A tryptophan stands out in the region of the target where this binder is meant to sit. It projects from a helix, with a tyrosine, a phenylalanine, leucines and prolines nearby to give the surface its greasy character, while several acidic residues and a few basic ones ring it with charge. The target is the N-terminal domain of GspE, a type II secretion system protein from Phycisphaerales; GspE proteins are the ATPases that power this secretion machinery. The binder is a 66-residue minibinder built from three helices.

Every structure described here is a computed model, and every verdict on binding is likewise read from a prediction of the interface, never from a measurement.

Target sequence: MPLRIGDILVELGVLTEHMREEILDEQRIVGKPFGELAERMFSVDPTVIEDAWARQYEQIAGVFEFAGQRIDPAATSCVTPRQAWQFKLLPVRFEHGELMIATTRENLPRALRFAATQLGEVCFFVTTPAEQLAEHLQRIFPMPGFGLDTIEAPAPRFPRRAA

Starting binder sequence: MRRSESEEIELLASLAAGQRILDRYDQGKISPERAEVIFDMIGDNLSEADRAIFFEEIAAEIARRR

On the target, the tryptophan is W53. Near it lie E50, P109, L112 and R113; further along are Y57, I60 and F124, with the acid E98 close by. Another part of the site holds L3, R4, K32, P33 and E39. The starting binder has no dependable modelled placement on this surface, so its contacts cannot be read. It is the first incumbent, and each round below is judged against the incumbent of its moment.

## Round 1: D23L and E48D

Once D23L and E48D are introduced, the predicted interaction between this binder and the target persists essentially unaltered. D23 sits in the binder's first helix and E48 in its third. The first substitution trades an acid for a greasy side chain; the second keeps the acid but shortens it. Neither the old residues nor the new ones have a trustworthy modelled position against the target, so the contacts offer no explanation. The incumbent stays.

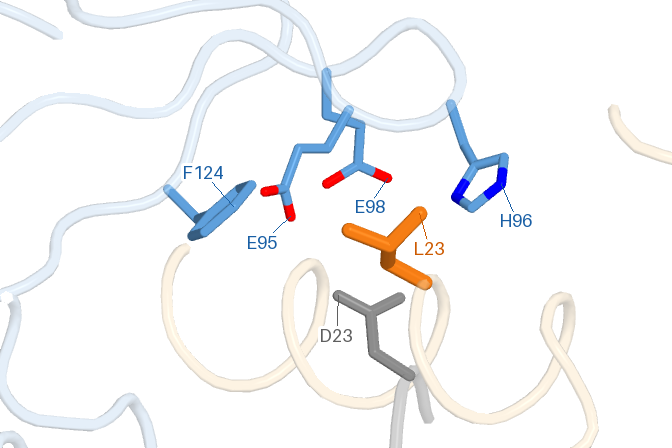
Close-up of D23L, with the old side chain in gray, the new one in orange and the target's E95, H96, E98 and F124 in blue. These views use one predicted model apiece and draw its polar contacts as dashes; the text goes by what most predictions agree on, which may be fewer bonds.

## Round 2: M41D

Summary line: M41D and predicted binding to the target. Direction: none. Position 41 is in the binder's second helix. The methionine has no readable contact, whereas the model places D41 against the target's R4 and pairs their opposite charges in a salt bridge. That is sensible chemistry for a basic residue, yet the predicted affinity does not move; one surface ion pair may simply be too little to anchor this binder. The incumbent stays.

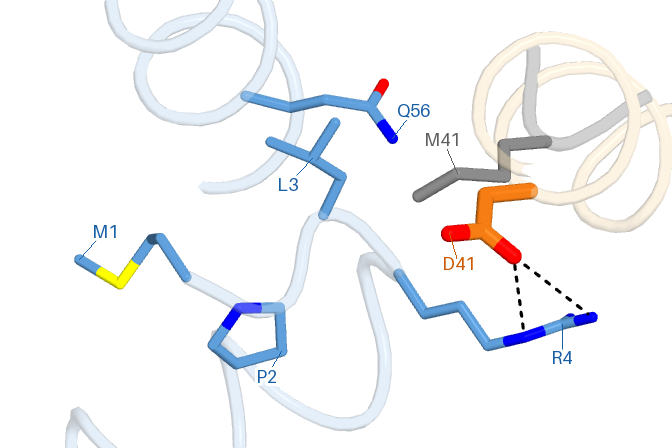
Close-up of M41D beside the target's M1, P2, L3, R4 and Q56.

## Round 3: I9F

Following I9F, the binder–target complex shows far better predicted binding. Position 9 lies in the first helix. The isoleucine has no reliable modelled contact, while F9 settles against the target's E50, W53, P109 and R113. A likely reason is that a broad aromatic ring covers more of this greasy patch, the tryptophan included, than a branched aliphatic chain can. The substitution is made alone, so the predicted gain belongs to it. I9F is carried forward.

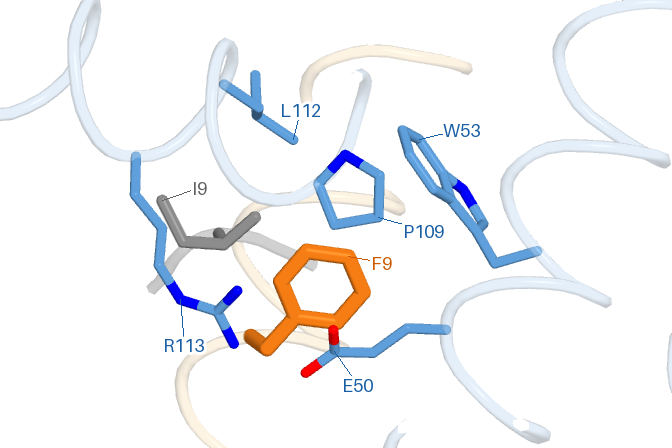
Close-up of I9F among the target's E50, W53, P109, L112 and R113.

## Round 4: S47V

In silico, the S47V variant's affinity declines relative to the incumbent. S47 sits in the loop leading into the binder's third helix, resting against the target's P33. V47 still rests there, so the local contact survives. Elsewhere the model loses a hydrogen bond from the binder's S6 to the target's E39, along with contacts from the binder's Q27 to H96 and from its M41 to L3. Valine removes the serine's hydroxyl, and that lost polarity may matter, though no contact with the target shows how. The incumbent stays.

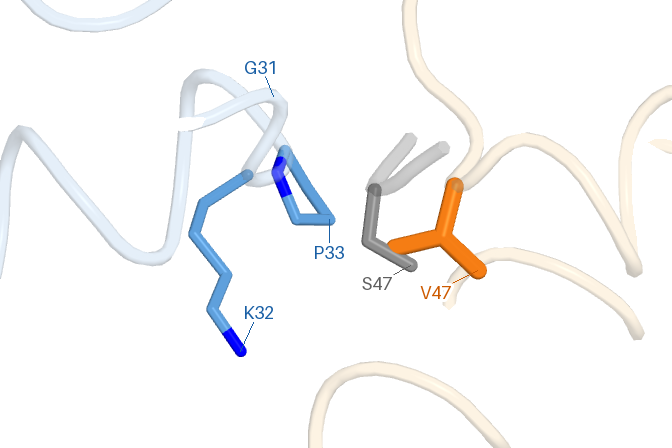
Close-up of S47V near the target's G31, K32 and P33.

## Round 5: D44L and R65N

Under D44L and R65N, predicted affinity for the target goes down, and by a large margin. In the incumbent, D44 in the second helix forms a salt bridge with the target's R4, and R65 in the third helix forms one with the target's E98. L44 cannot pair with R4, though the binder's backbone at this position keeps its hydrogen bond to Q27. N65 has no steady contact with the target. The hydrogen bond from the binder's Q19 to the backbone of C123 also disappears. Losing two charge pairs at once is the probable cause, but the round cannot say which loss costs more. The incumbent stays.

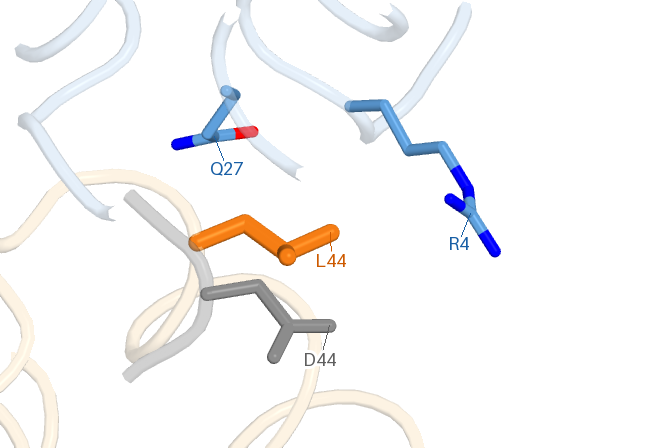
Close-up of D44L with the target's R4 and Q27.

## Round 6: S6E and A17L

Curator note: with S6E and A17L in place, the binder is predicted to bind the target much worse. Both positions are in the first helix. S6 is hydrogen-bonded to the target's E39; E6 instead brings a second negative charge near that acid. A17 only grazes the target's Y57 and I60, while L17 makes fuller contact with both. Repulsion between E6 and E39 is a reasonable suspect, because the leucine appears to gain surface rather than lose it. Still, the two substitutions arrive together and their effects cannot be separated here. The incumbent stays.

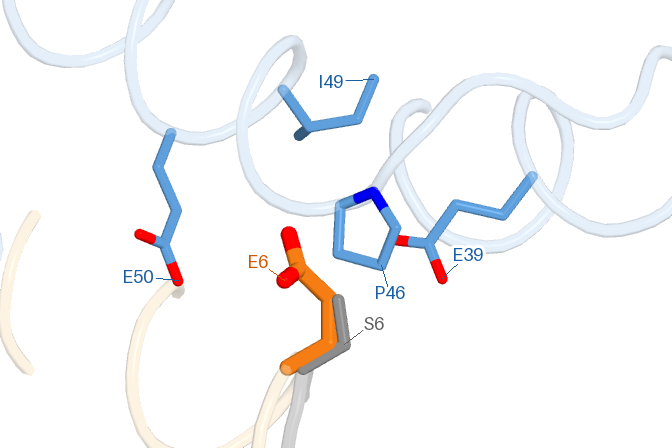
Close-up of S6E near the target's E39, P46, I49 and E50.

## Round 7: E10L and M41A

Once E10L and M41A are introduced, the predicted interaction between this binder and the target strengthens. E10, in the first helix, holds its negative charge uncomfortably near the target's E39; L10 carries none and lies against P33. In the second helix, A41 still reaches L3 and R4 despite being much smaller than methionine. The binder's I38 and I42 now meet I60, although S6 loses its hydrogen bond to E39 and L12 its contact with R113. Relief of the acid-to-acid repulsion may underlie the gain, but M41A could contribute too. Both substitutions are carried forward.

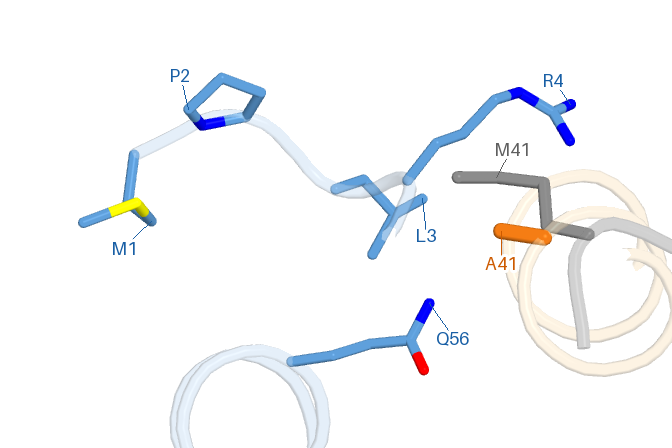
Close-up of M41A beside the target's M1, P2, L3, R4 and Q56.

## Round 8: R20V

Summary line: R20V and predicted binding to the target. Direction: downward, steeply. R20 is in the first helix, its long side chain lying along the target's Y57, A61 and F124. V20 keeps A61 and F124 but no longer reaches Y57. The binder's neighboring Q19 also loses its hydrogen bonds to E98 and to the backbone of C123. The simplest inference is one of size: valine is too short to cover the surface that arginine covers. The incumbent stays.

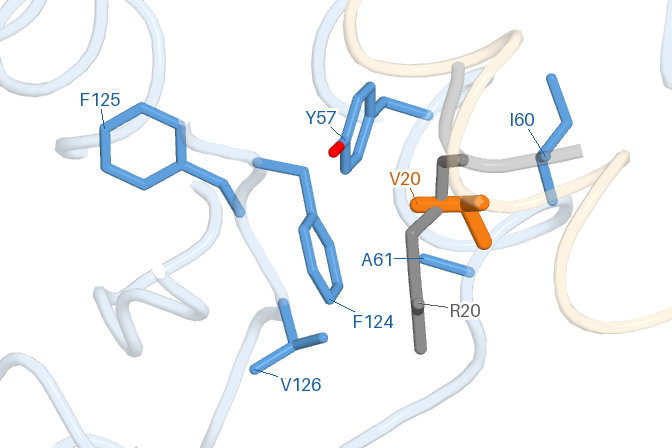
Close-up of R20V against the target's Y57, I60, A61, F124, F125 and V126.

## Round 9: A17V and R24N

Following A17V and R24N, the binder–target complex shows severely impaired predicted binding. Both residues are in the first helix. V17 keeps the alanine's contact with the target's Y57 and adds I60. R24's side chain hydrogen-bonds to the backbone of I60; N24 merely grazes that residue. The binder's Q19 also drops its hydrogen bond to the backbone of C123, and R20 moves off Y57. The shorter asparagine's lost hydrogen bond is a plausible reason, but a share of the blame could fall on A17V. The incumbent stays.

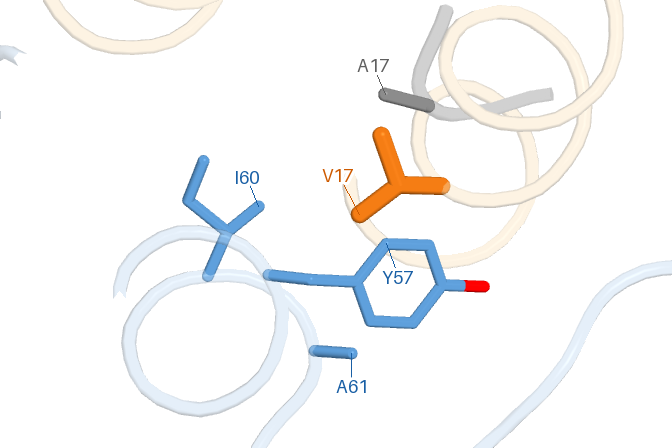
Close-up of A17V near the target's Y57, I60 and A61.

## Round 10: A13M and A41F

In silico, the affinity of the variant with A13M and A41F declines sharply relative to the incumbent. A13, in the first helix, touches the target's W53; M13 touches W53 and L112. In the second helix, F41 keeps the alanine's contacts with L3 and R4. Locally, then, nothing is lost. The damage appears elsewhere, as the binder's Q19 gives up its hydrogen bonds to both E98 and the backbone of C123. Two much larger side chains may be forcing a small shift of the binder, though the model does not show which of them would be responsible. The incumbent stays.

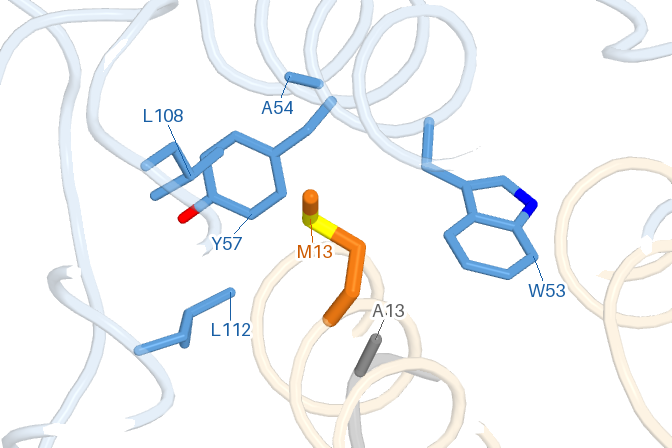
Close-up of A13M near the target's W53, A54, Y57, L108 and L112.

## Round 11: V37A and D44S

Under V37A and D44S, predicted affinity for the target goes down. Both positions are in the second helix. V37 makes only light contact with the target's L3 and R4, and A37 keeps just a trace of L3. S44 retains a hydrogen bond to R4, and the binder's backbone there still bonds to Q27, but the salt bridge between D44 and R4 is gone. A neutral hydroxyl probably holds an arginine less firmly than a full negative charge does. The Q19 hydrogen bonds to E98 and C123 vanish as well, and V37A may play a part. The incumbent stays.

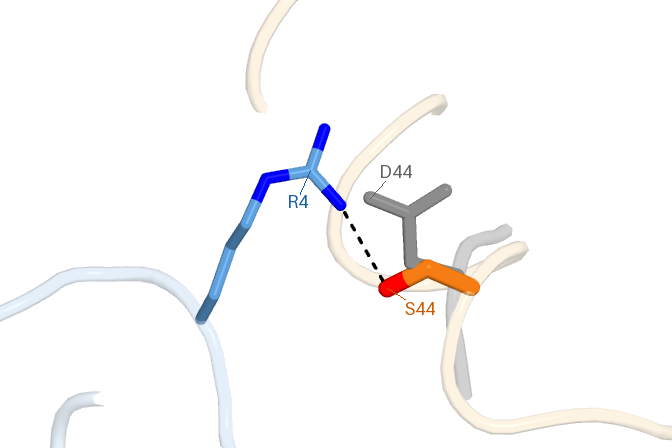
Close-up of D44S facing the target's R4.

## Round 12: L46Y

Curator note: with L46Y in place, the binder is predicted to bind the target worse. L46 lies in the loop before the third helix, brushing the target's Q27 and P33. Y46 brushes the same two residues and K32. The binder's D40 even gains a salt bridge with R4, while I42 loses its contact with I60. On balance, these contacts do not explain the decline. The incumbent stays.

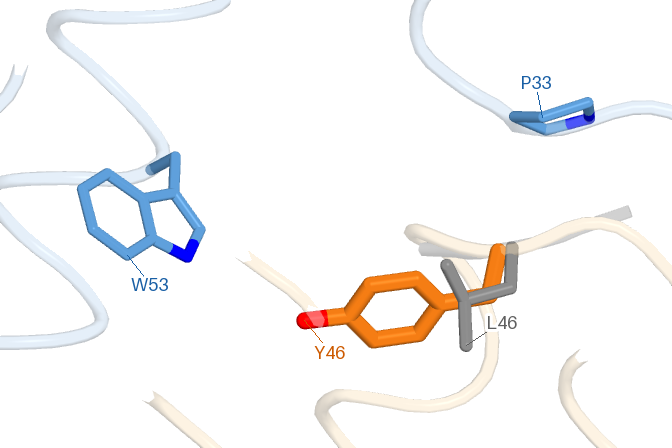
Close-up of L46Y near the target's P33 and W53.

## Round 13: F9I and L46F

Once F9I and L46F are introduced, the predicted interaction between this binder and the target weakens. The first substitution returns position 9 to its original residue. F9 covers the target's E50, W53, P109, L112 and R113; I9 keeps only L112 and R113. At position 46, phenylalanine brushes Q27, K32 and P33, adding K32 to the leucine's light contacts. The loss of the aromatic ring beside W53 is a likely contributor, in line with the earlier change at this position, but L46F may add to the decline. The incumbent stays.

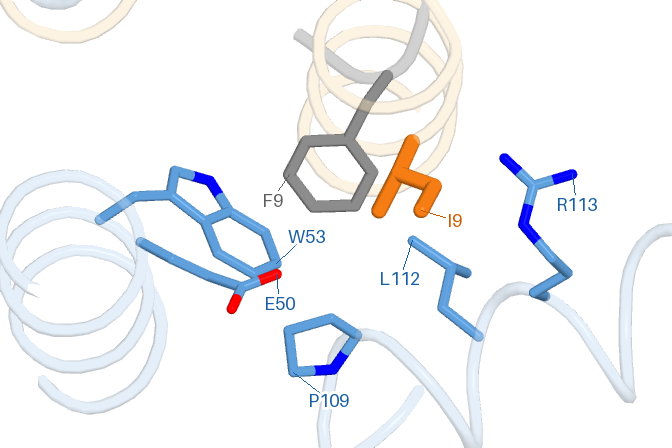
Close-up of F9I among the target's E50, W53, P109, L112 and R113.

## Round 14: I21V and E48R

Summary line: I21V and E48R, and predicted binding to the target. Direction: upward. In the first helix, V21 only skims the target's I60, where I21 made fuller contact. At the start of the third helix, R48 keeps the backbone-to-backbone hydrogen bond with G31 that E48 has, and its side chain adds a hydrogen bond to the backbone of R28 and contact with G31. That added bond is the likelier source of the gain, since V21 gives up contact, but the pair is not separated. Both substitutions are carried forward.

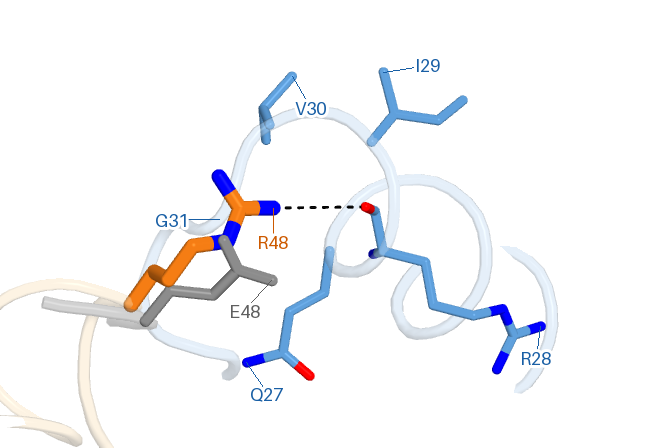
Close-up of E48R against the target's Q27, R28, I29, V30 and G31.

## Round 15: A17L and Q19R

Following A17L and Q19R, the binder–target complex shows unchanged predicted binding. Both positions are in the first helix. L17 extends the alanine's contact with the target's Y57 to I60 and A61. R19 replaces glutamine's hydrogen bond to E98 with a salt bridge. Against these local gains, the binder's L12 loses L112 and A116, and L10 shifts from P33 to W53. The new contacts may simply be paid for by the lost ones. The incumbent stays.

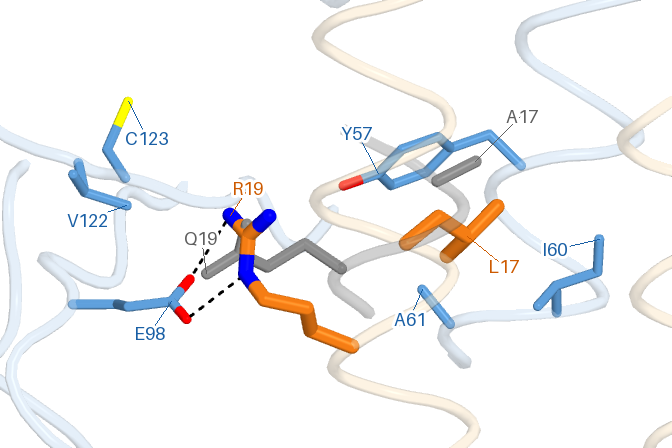
Close-up of A17L and Q19R with the target's Y57, I60, A61, E98, V122 and C123.

## Round 16: L10A and V37L

In silico, the affinity of the variant with L10A and V37L improves over the incumbent. In the first helix, A10 has no steady contact with the target, so the leucine's hold on P33 is given up. In the second, L37 still does little more than skim L3. The notable change is at the binder's E7, which now lies against P33 and forms a salt bridge with K32. The smaller alanine may leave room for that, though V37L could also contribute. Both substitutions are carried forward.

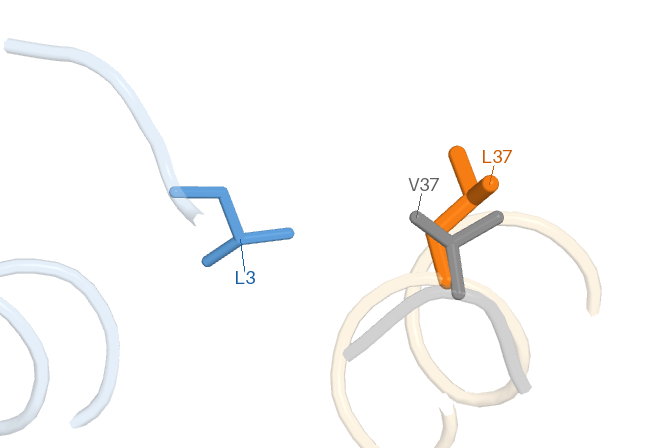
Close-up of V37L near the target's L3.

## Round 17: A17L and Q19R

Under A17L and Q19R, now tried on the newer incumbent, predicted affinity for the target holds steady. L17 reaches the target's Q56, Y57 and I60, where A17 touches only Y57. R19 forms a salt bridge with E98, but the hydrogen bond that Q19's side chain makes to the backbone of C123 is lost. As before, gain and loss plausibly offset each other. The incumbent stays.

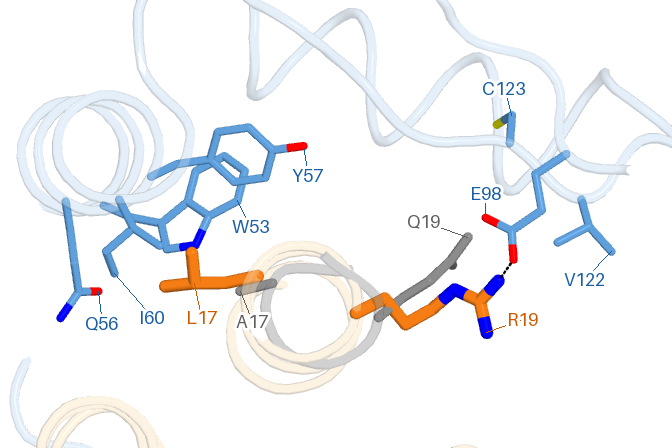
Close-up of A17L and Q19R with the target's W53, Q56, Y57, I60, E98, V122 and C123.

## Round 18: S47T

Curator note: with S47T in place, the binder is predicted to bind the target about the same. T47 rests on the target's P33 just as S47 does, although the binder's E7 loses its own contact with P33. Threonine keeps a hydroxyl, which valine lacks, and this may be why it is tolerated where valine was not. The incumbent stays.

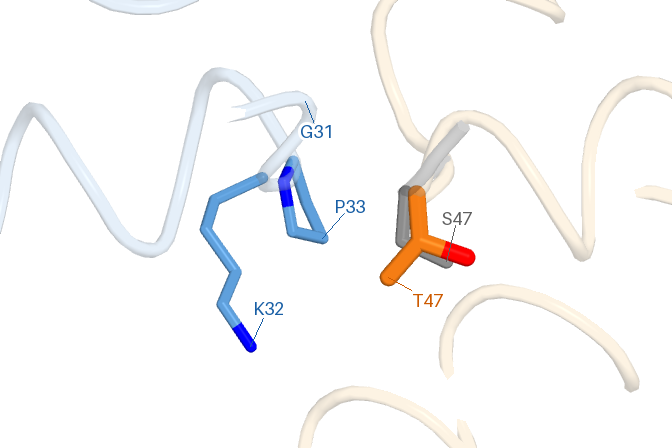
Close-up of S47T near the target's G31, K32 and P33.

## The design that stands

The best design overall is the incumbent from the round that introduced L10A and V37L. It differs from the starting binder by I9F, E10A, I21V, V37L, M41A and E48R, and its predicted binding is far better than the start's, with a confidently modelled interface.

Final binder sequence: MRRSESEEFALLASLAAGQRVLDRYDQGKISPERAELIFDAIGDNLSRADRAIFFEEIAAEIARRR

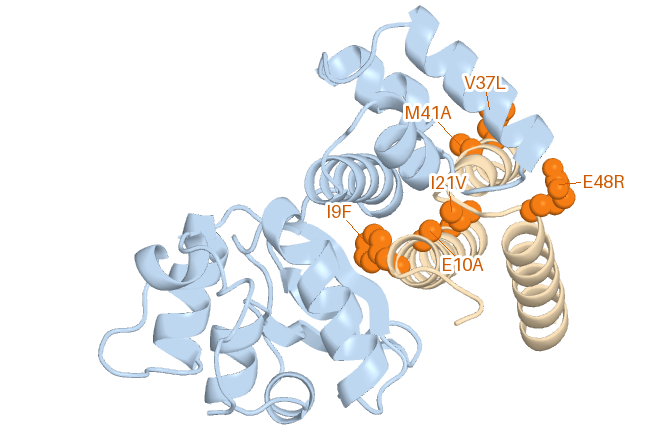
The whole final complex, with the target in pale blue, the binder in pale orange and the side chains that differ from the start as orange spheres.

## What this target wants from a binder

The predictions favor a large aromatic side chain at binder position 9, over the target's W53 and P109. This is the best supported lesson: phenylalanine helps on its own, and reverting it accompanies a decline. Arginine at position 20, lying along Y57 and F124, is also worth keeping, since valine alone costs a great deal.

Charge should answer charge. Aspartate at position 44 suits R4, and both neutral replacements accompany losses, though never alone. Arginine at 65 suits E98, and arginine at 24 suits the backbone of I60, with the same reservation. Near E39, the predictions favor avoiding acids: removing one at position 10 accompanies a gain, and adding one at position 6 a large loss. At position 48, arginine looks useful for reaching the backbone of R28.

Small residues serve well at 13 and 41, where larger ones tried together fare badly. At 17, alanine is enough; leucine brings no net gain alongside Q19R. Position 47 seems to prefer a hydroxyl, and position 46 is best left as leucine, for reasons the contacts do not reveal.